# Antibody variants against a SnoaL-like domain protein

The binder, an antibody Fv, covers a surface of helix, strand and loop on a SnoaL-like domain-containing protein from Pseudomonadota. Aromatic and aliphatic side chains make up much of this patch, with a few charged residues among them. Every structure and binding outcome described here is predicted by computation, and none has been measured.

Target sequence: MNSSSKELYTEQIRTYLAALERGDVGAICALFTPDAQIFSPFLGWMKPAPFFAKVNAASGKSTITPIDICVSATGAPRATGYFIYDWGLKDGSAVRFECVDVFEFDENAIIERMIIVYDTYPIRSTVGDKYA

Starting design: VH: EVQLVQSGAEVKKPGSSVKVSCKASGGSFKFYRFSWVRQAPGQGLEWMGVIVPLFDFTNYAQKFQGRVTITADESTSTAYMELSSLRSEDTAVYYCARSAADSYYLDYWGQGTLVTVSS VL: NFMLTQPHSVSESPGKTVTISCTRSSGSITEFDVQWYQQRPGSAPTTVIYENSKRPSGVPDRFSGSIDSSSNSASLTISGLKTEDEADYYCQSADRYKNIVVFGGGTKLTVL

Here is the predicted structure of the unmutated complex.
Amino acid sequence: MNSSSKELYTEQIRTYLAALERGDVGAICALFTPDAQIFSPFLGWMKPAPFFAKVNAASGKSTITPIDICVSATGAPRATGYFIYDWGLKDGSAVRFECVDVFEFDENAIIERMIIVYDTYPIRSTVGDKYA
Amino acid sequence: EVQLVQSGAEVKKPGSSVKVSCKASGGSFKFYRFSWVRQAPGQGLEWMGVIVPLFDFTNYAQKFQGRVTITADESTSTAYMELSSLRSEDTAVYYCARSAADSYYLDYWGQGTLVTVSS
Amino acid sequence: NFMLTQPHSVSESPGKTVTISCTRSSGSITEFDVQWYQQRPGSAPTTVIYENSKRPSGVPDRFSGSIDSSSNSASLTISGLKTEDEADYYCQSADRYKNIVVFGGGTKLTVL
Repeated sequence: MNSSSKELYTEQIRTYLAALERGDVGAICALFTPDAQIFSPFLGWMKPAPFFAKVNAASGKSTITPIDICVSATGAPRATGYFIYDWGLKDGSAVRFECVDVFEFDENAIIERMIIVYDTYPIRSTVGDKYA
Repeated sequence: EVQLVQSGAEVKKPGSSVKVSCKASGGSFKFYRFSWVRQAPGQGLEWMGVIVPLFDFTNYAQKFQGRVTITADESTSTAYMELSSLRSEDTAVYYCARSAADSYYLDYWGQGTLVTVSS
Repeated sequence: NFMLTQPHSVSESPGKTVTISCTRSSGSITEFDVQWYQQRPGSAPTTVIYENSKRPSGVPDRFSGSIDSSSNSASLTISGLKTEDEADYYCQSADRYKNIVVFGGGTKLTVL
């Protein structure tokens, strides 16, 4: 991966996180290829438009605190966004996720795959102990 | 304490619909998954579909696609399963079952609702 | 989609050990967790094994679960059989990529 690709991936991820924070589904989806896939632990593999429509419908006001953006050490067209997602829900409650999203890019630095990774510990305390 | 309490038994005519309720207690309803599973007399367990109330996300077994609708009402902590175009082979006990948000382990089950389809 | 195949029935004497198999038709048994449920007549299923080999609180340690990748199967083993173990047993897995749940056909355990 050359330094131009690293800069492009980093800018795509910054744009994604900003659009996610403001709930701009159109801006988010514009970052993905037509055949892109998103893996969500909640929903499995989904296409961007239906996935972000469901996220938006469940959301109130959210805050994204970026921590870092990392590029592939192997030179693969892959980078990660590490951030805190204070996800506001429609009912006024909030859930905090510590998230690492893994992004894979096509030859034009357009996102073709995203894998959502989060820490389940905060949501476990909200949803109760699995086997108390 | 976690409990899933279902609506009472129903007798239905062929061609009609049935809507079974499942009221959940003992947790934050919207963060769980709720599956519907049926069991015809003398038969095994048959998964019908799932809802994730947080996202209003549903997925149905292929056999029931087009006839089943699973919904949820967060304000009453109640999941619903509606099965339309009923026929005699839909006579079964219908269970709701819960799993954690990121799991398909059905850790709590409702008591079951007998639906009898007869003329 | 994959199927889970169980023997239709098994029987064994009190005090003995029985093993109920659950064979996955396509893809690897190790890909997704396997659960085991016990169902007595007229009752809802209850869990005896989750996440391949874990027991919920209150389930005796004579119930155990295992995975065998070479036979592409899961097993429920019940040692020290008691007459109260007479029930139907179902294995269950899921394809989390397709958001579907898959049950085995069920096994009737008779304790003679």

HC and LC mark the binder's heavy and light chains. Numbering runs sequentially along each chain and follows no antibody scheme. Each round mutates the current lead, initially the starting design, and is judged against it.

## Round 1: HC Y32→F

HC Y32, in CDR-H1, rests against target V127 and hydrogen-bonds to its backbone. With phenylalanine here, the design is about as likely to bind, by the model, and the current lead stays.

HC F32 keeps the V127 contact but has no hydroxyl for the hydrogen bond, which suggests that this bond contributes little.

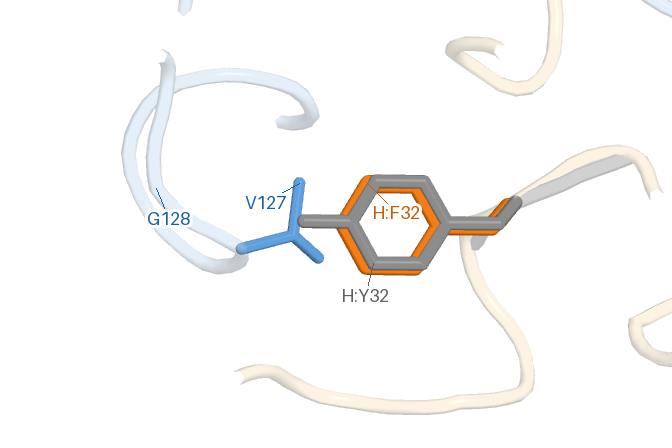
HC Y32→F beside target V127 and G128, with the old side chain in gray, the new one in orange and target residues in blue. Throughout, dashed lines are the polar contacts of just the one model drawn; the text follows the consensus of the predictions, so the two can differ.

## Round 2: LC Y97→W

In CDR-L3, LC Y97 lies against target F39 and W45. The tryptophan variant is expected to bind about equally well and is not carried forward.

The larger ring meets the same aromatic partners. Tyrosine probably already covers the useful part of this surface.

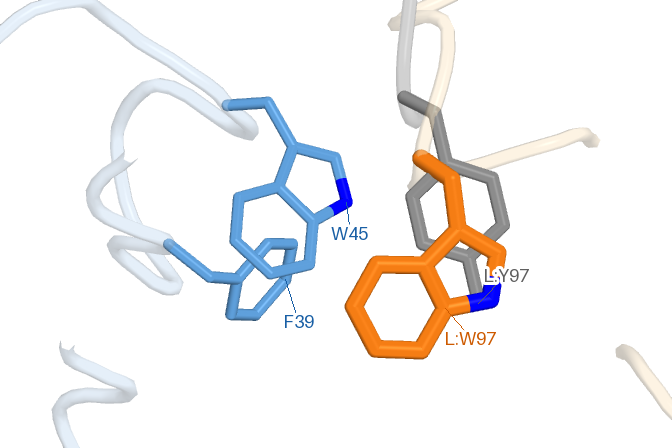
LC Y97→W with target F39 and W45.

## Round 3: HC F55→Y

This mutation adds a hydroxyl to HC F55, a CDR-H2 residue nestled among target F42, L43, K54, V55 and W87. By the model, the variant is less likely to bind, and it is dropped.

No reliable pose emerges, so the new contacts are unknown. One plausible cause is that the hydroxyl must shed water to enter a largely nonpolar pocket and finds no partner there.

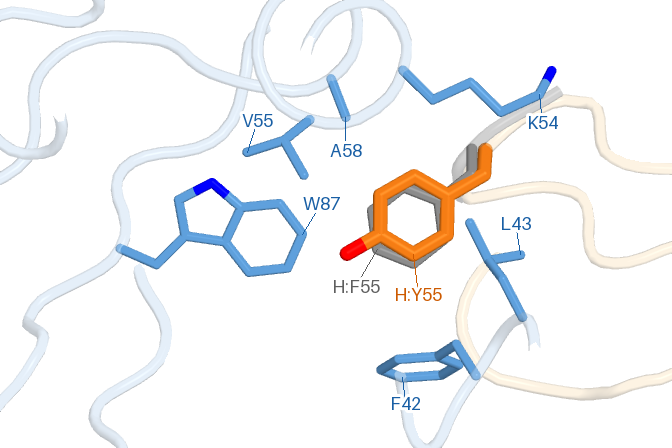
HC F55→Y with target F42, L43, K54, V55, A58 and W87.

## Round 4: HC K30→S

HC K30, in CDR-H1, forms a salt bridge with target D91. Shortening it to serine leaves the predicted likelihood of binding essentially unchanged, and the current lead keeps lysine.

Serine makes no lasting contact, while HC F31 now touches target F42 and HC V52 touches target L43. Either the salt bridge is worth little, as is common near solvent, or the added packing offsets its loss.

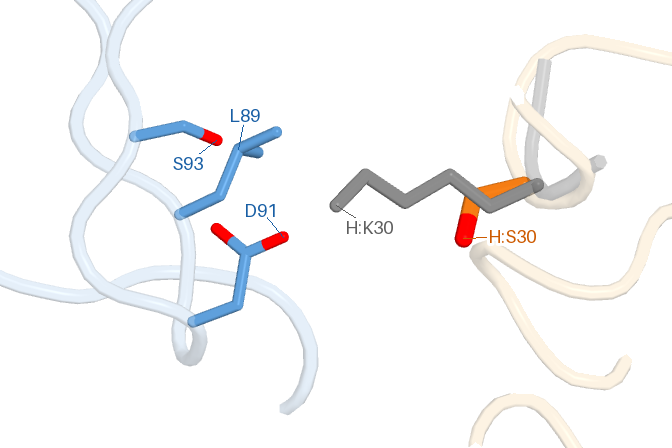
HC K30→S near target L89, D91 and S93.

## Round 5: LC N99→R

Arginine replaces LC N99, a CDR-L3 residue that hydrogen-bonds to the backbone of target L43. The result is expected to be a weaker binder and is set aside.

The model cannot place this variant with confidence. A long, charged side chain may be hard to accommodate so close to the target's backbone and its nonpolar L43.

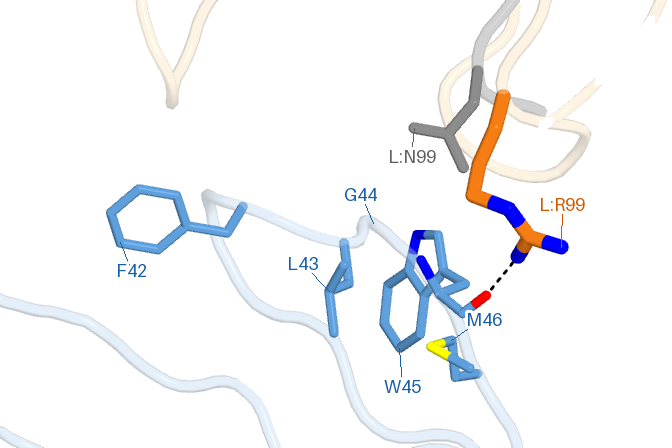
LC N99→R alongside target F42, L43, G44, W45 and M46.

## Round 6: HC V52→A + LC N99→V

HC V52, in CDR-H2, only grazes target F42, and LC N99 has its hydrogen bond to the target L43 backbone. Changing them to alanine and valine, respectively, makes binding neither more nor less likely, by the model. The pair is not adopted.

HC A52 still just brushes F42, and LC V99 trades the hydrogen bond for nonpolar contact with L43. That looks like an even exchange, although opposing effects of the two mutations could be cancelling.

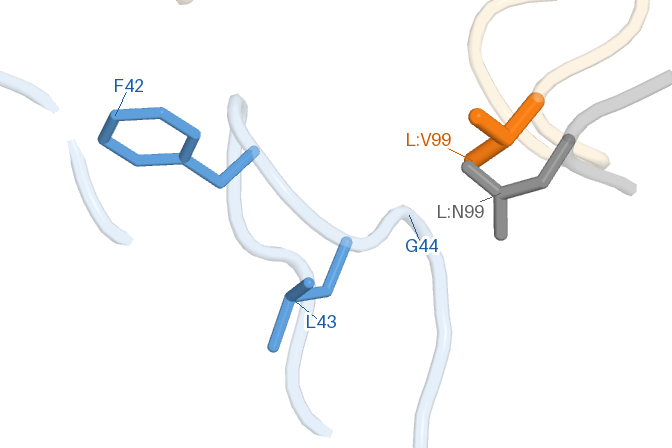
LC N99→V beside target F42, L43 and G44.

## Round 7: HC F31→N + HC Y105→M

HC F31, in CDR-H1, sits against target V95, I123 and V127, while HC Y105, in CDR-H3, makes only glancing contact with target Y131. With asparagine and methionine in their places, a weaker binder is expected, so the current lead stands.

HC N31 retains only I123, HC M105 has no consistent partner, and HC Y32 loses its hydrogen bond to the V127 backbone. Removing a ring from a hydrophobic patch is a reasonable explanation, but neither mutation is tested alone.

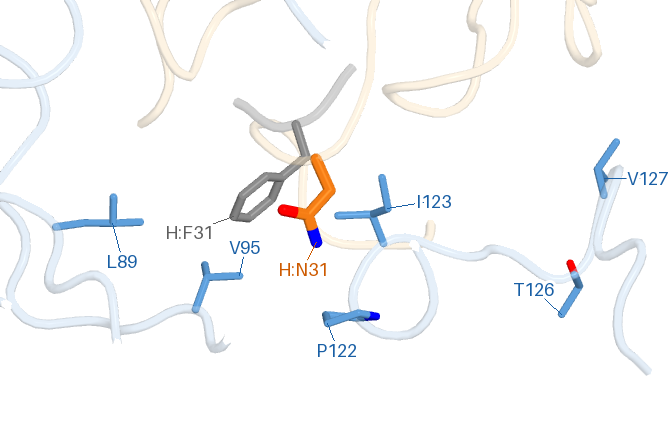
HC F31→N with target residues including V95, I123 and V127.

## Round 8: HC A100→Y

HC A100, in CDR-H3, has no stable contact with the target. Tyrosine at this position makes the design far more likely to bind, by the model, and the variant becomes the current lead.

HC Y100 lies against target I123 and R124 and hydrogen-bonds to the R124 backbone. Elsewhere, HC K30 gains contact with target L89, and HC D102 with target P41. There are possible costs: HC Y32 loses its bond to the target V127 backbone, and HC E74 approaches the like charge of target D91. The likely gain is that a larger side chain reaches a target loop that alanine leaves uncovered.

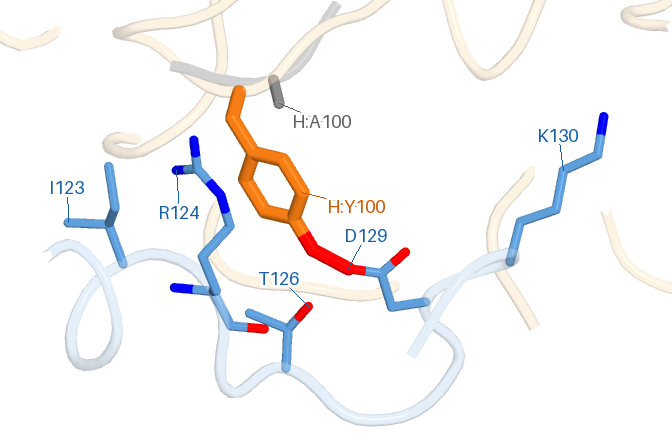
HC A100→Y with target I123, R124, T126, D129 and K130.

## Round 9: HC V52→Y

In the current lead, HC V52 touches target L43. The tyrosine variant is expected to be a much weaker binder, and valine stays.

The prediction settles on no dependable pose. Since alanine is tolerated here in the round 6 pair, excess bulk is the likely problem: a ring may crowd target F42 and L43 or distort CDR-H2.

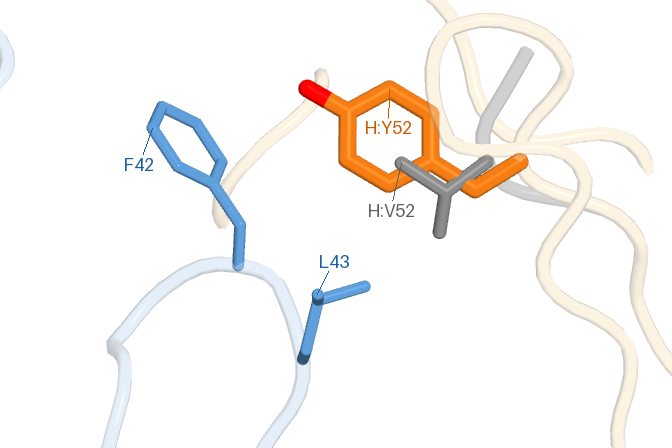
HC V52→Y next to target F42 and L43.

## Round 10: HC S99→A

HC S99 lies at the start of CDR-H3 and makes no persistent target contact. By the model, alanine here makes binding more likely, and the mutation joins HC Y100 in the current lead.

Alanine does not engage the target either, so the contacts do not explain the gain. An effect on the shape of the loop is possible.

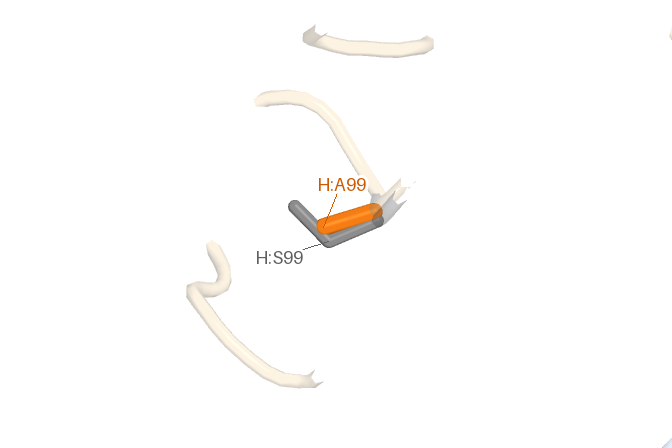
HC S99→A, with no target residue close enough to be drawn.

## Round 11: HC A101→I + LC N99→V

HC A101, in CDR-H3, touches target F42. LC N99 now lies against target L43 as well as bonding to its backbone. Substituting isoleucine and valine gives what is expected to be a stronger binder, and both mutations enter the current lead.

HC I101 presents a larger hydrophobic side chain to F42, and LC V99 keeps the L43 contact without the hydrogen bond. HC V52 picks up contact with target L43, and HC F57 with target M46 and K54. HC E74 no longer sits close to target D91. A hydrogen bond from HC Y32 to target T126 is lost, as is contact between HC L54 and target L89.

Better nonpolar packing around F42 and L43 may account for the result. LC V99 also appears in the neutral round 6, but with a different companion and background, so the credit here belongs to the pair.

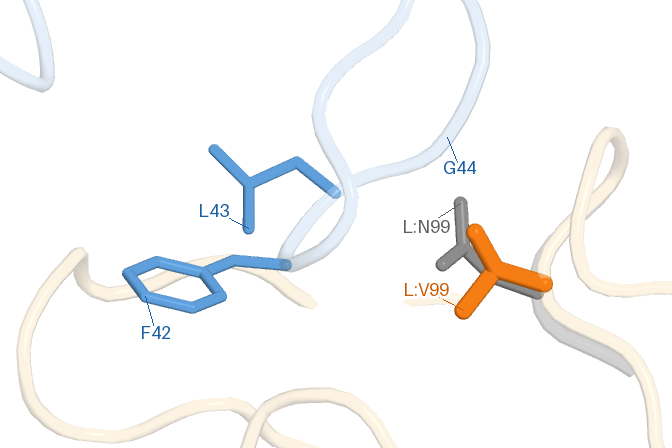
LC N99→V with target F42, L43 and G44.

## Round 12: HC R33→Y

HC R33, in CDR-H1, hydrogen-bonds to the backbone of target F42. With tyrosine instead, the model finds the design far less likely to bind, and arginine is retained.

HC Y33 still bonds to that backbone and also leans on F42. However, HC D102 loses both its contact with F42 and its hydrogen bond to target Y118. Arginine may help position this CDR-H3 aspartate through its positive charge, a role tyrosine could not fill.

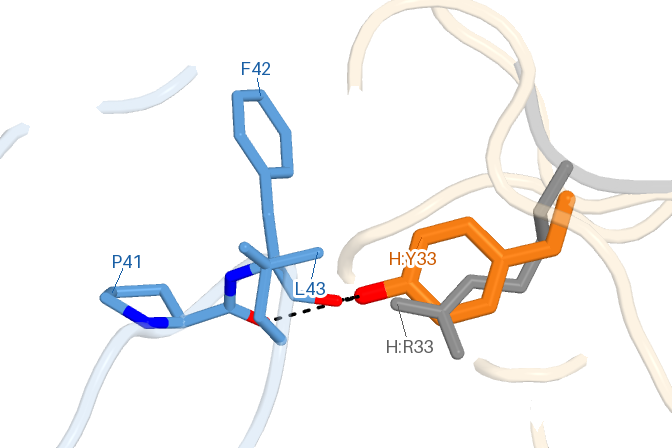
HC R33→Y near target P41, F42 and L43.

## Round 13: HC F55→M

HC F55 is now surrounded by target F42, L43, K54, V55, A58 and W87, and its backbone hydrogen-bonds to K54. The methionine variant is expected to be a comparable binder, leaving the current lead as it is.

HC M55 loses A58 and the hydrogen bond but keeps the other contacts. Taken with the tyrosine of round 3, this suggests that the pocket needs a nonpolar occupant, though not necessarily an aromatic one.

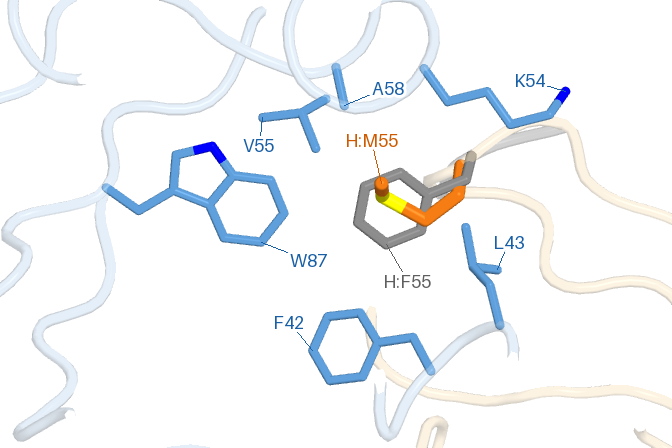
HC F55→M among target F42, L43, K54, V55, A58 and W87.

## Round 14: HC Y100→I

In the current lead, HC Y100 rests on target R124 and hydrogen-bonds to the backbone of target S125. Isoleucine makes no appreciable difference to the modelled likelihood of binding, so tyrosine remains.

HC I100 keeps the R124 contact and gives up the hydrogen bond. Tyrosine's advantage over alanine therefore probably comes more from reach and packing than from its hydroxyl.

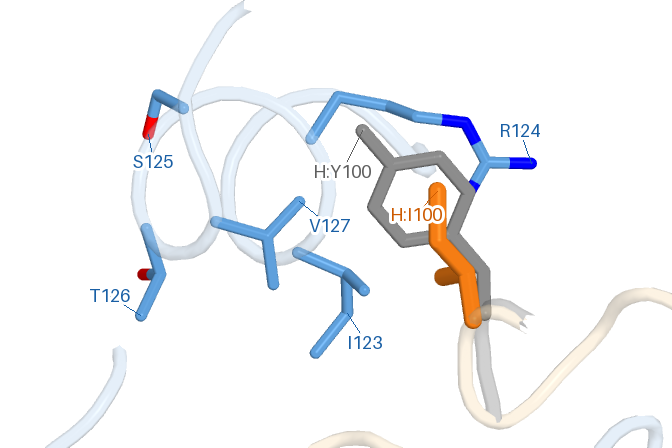
HC Y100→I beside target I123, R124, S125, T126 and V127.

## The resulting design: HC S99→A + HC A100→Y + HC A101→I + LC N99→V

The best design of the series is the lead from round 11. It is expected to be a far stronger binder than the starting design, and its interface is predicted with confidence.

Its sequence: VH: EVQLVQSGAEVKKPGSSVKVSCKASGGSFKFYRFSWVRQAPGQGLEWMGVIVPLFDFTNYAQKFQGRVTITADESTSTAYMELSSLRSEDTAVYYCARAYIDSYYLDYWGQGTLVTVSS VL: NFMLTQPHSVSESPGKTVTISCTRSSGSITEFDVQWYQQRPGSAPTTVIYENSKRPSGVPDRFSGSIDSSSNSASLTISGLKTEDEADYYCQSADRYKVIVVFGGGTKLTVL

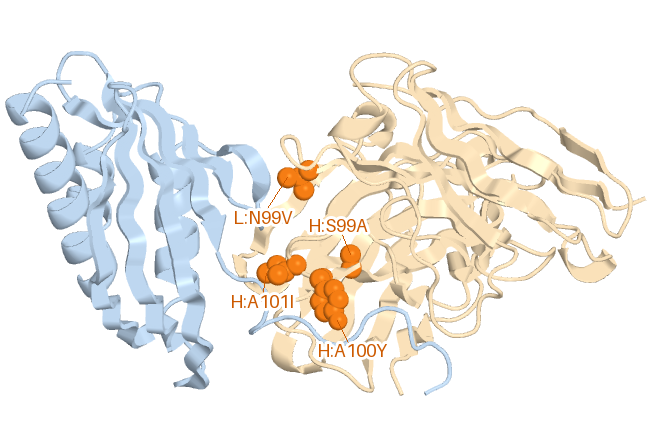
The whole complex, with the target in pale blue, the binder in pale orange and the side chains that differ from the start as orange spheres.

## What this target wants from a binder

The predictions favor a hydrophobic core around target F42 and L43. HC position 55 suits phenylalanine or methionine in the pocket that extends to target W87, with HC L54 and F57 alongside. HC I101 and LC V99 are favored as a pair. Tyrosine and tryptophan serve about equally at LC 97, against target F39 and W45.

In CDR-H3, the predictions favor a side chain at HC 100 large enough to reach target R124, such as tyrosine or isoleucine, and alanine over serine at HC 99. They also favor keeping HC R33, perhaps to support HC D102, which in the best design hydrogen-bonds to target Y118 and forms a salt bridge with target R124. The polar contacts of HC K30 and Y32 appear dispensable in the starting design.

The changes to avoid, by the model, are tyrosine at HC 33, 52 or 55, arginine at LC 99, and the combination HC F31→N + HC Y105→M. Added bulk seems to help where it reaches uncovered target surface, and to hurt where it crowds the core or brings a polar group into it.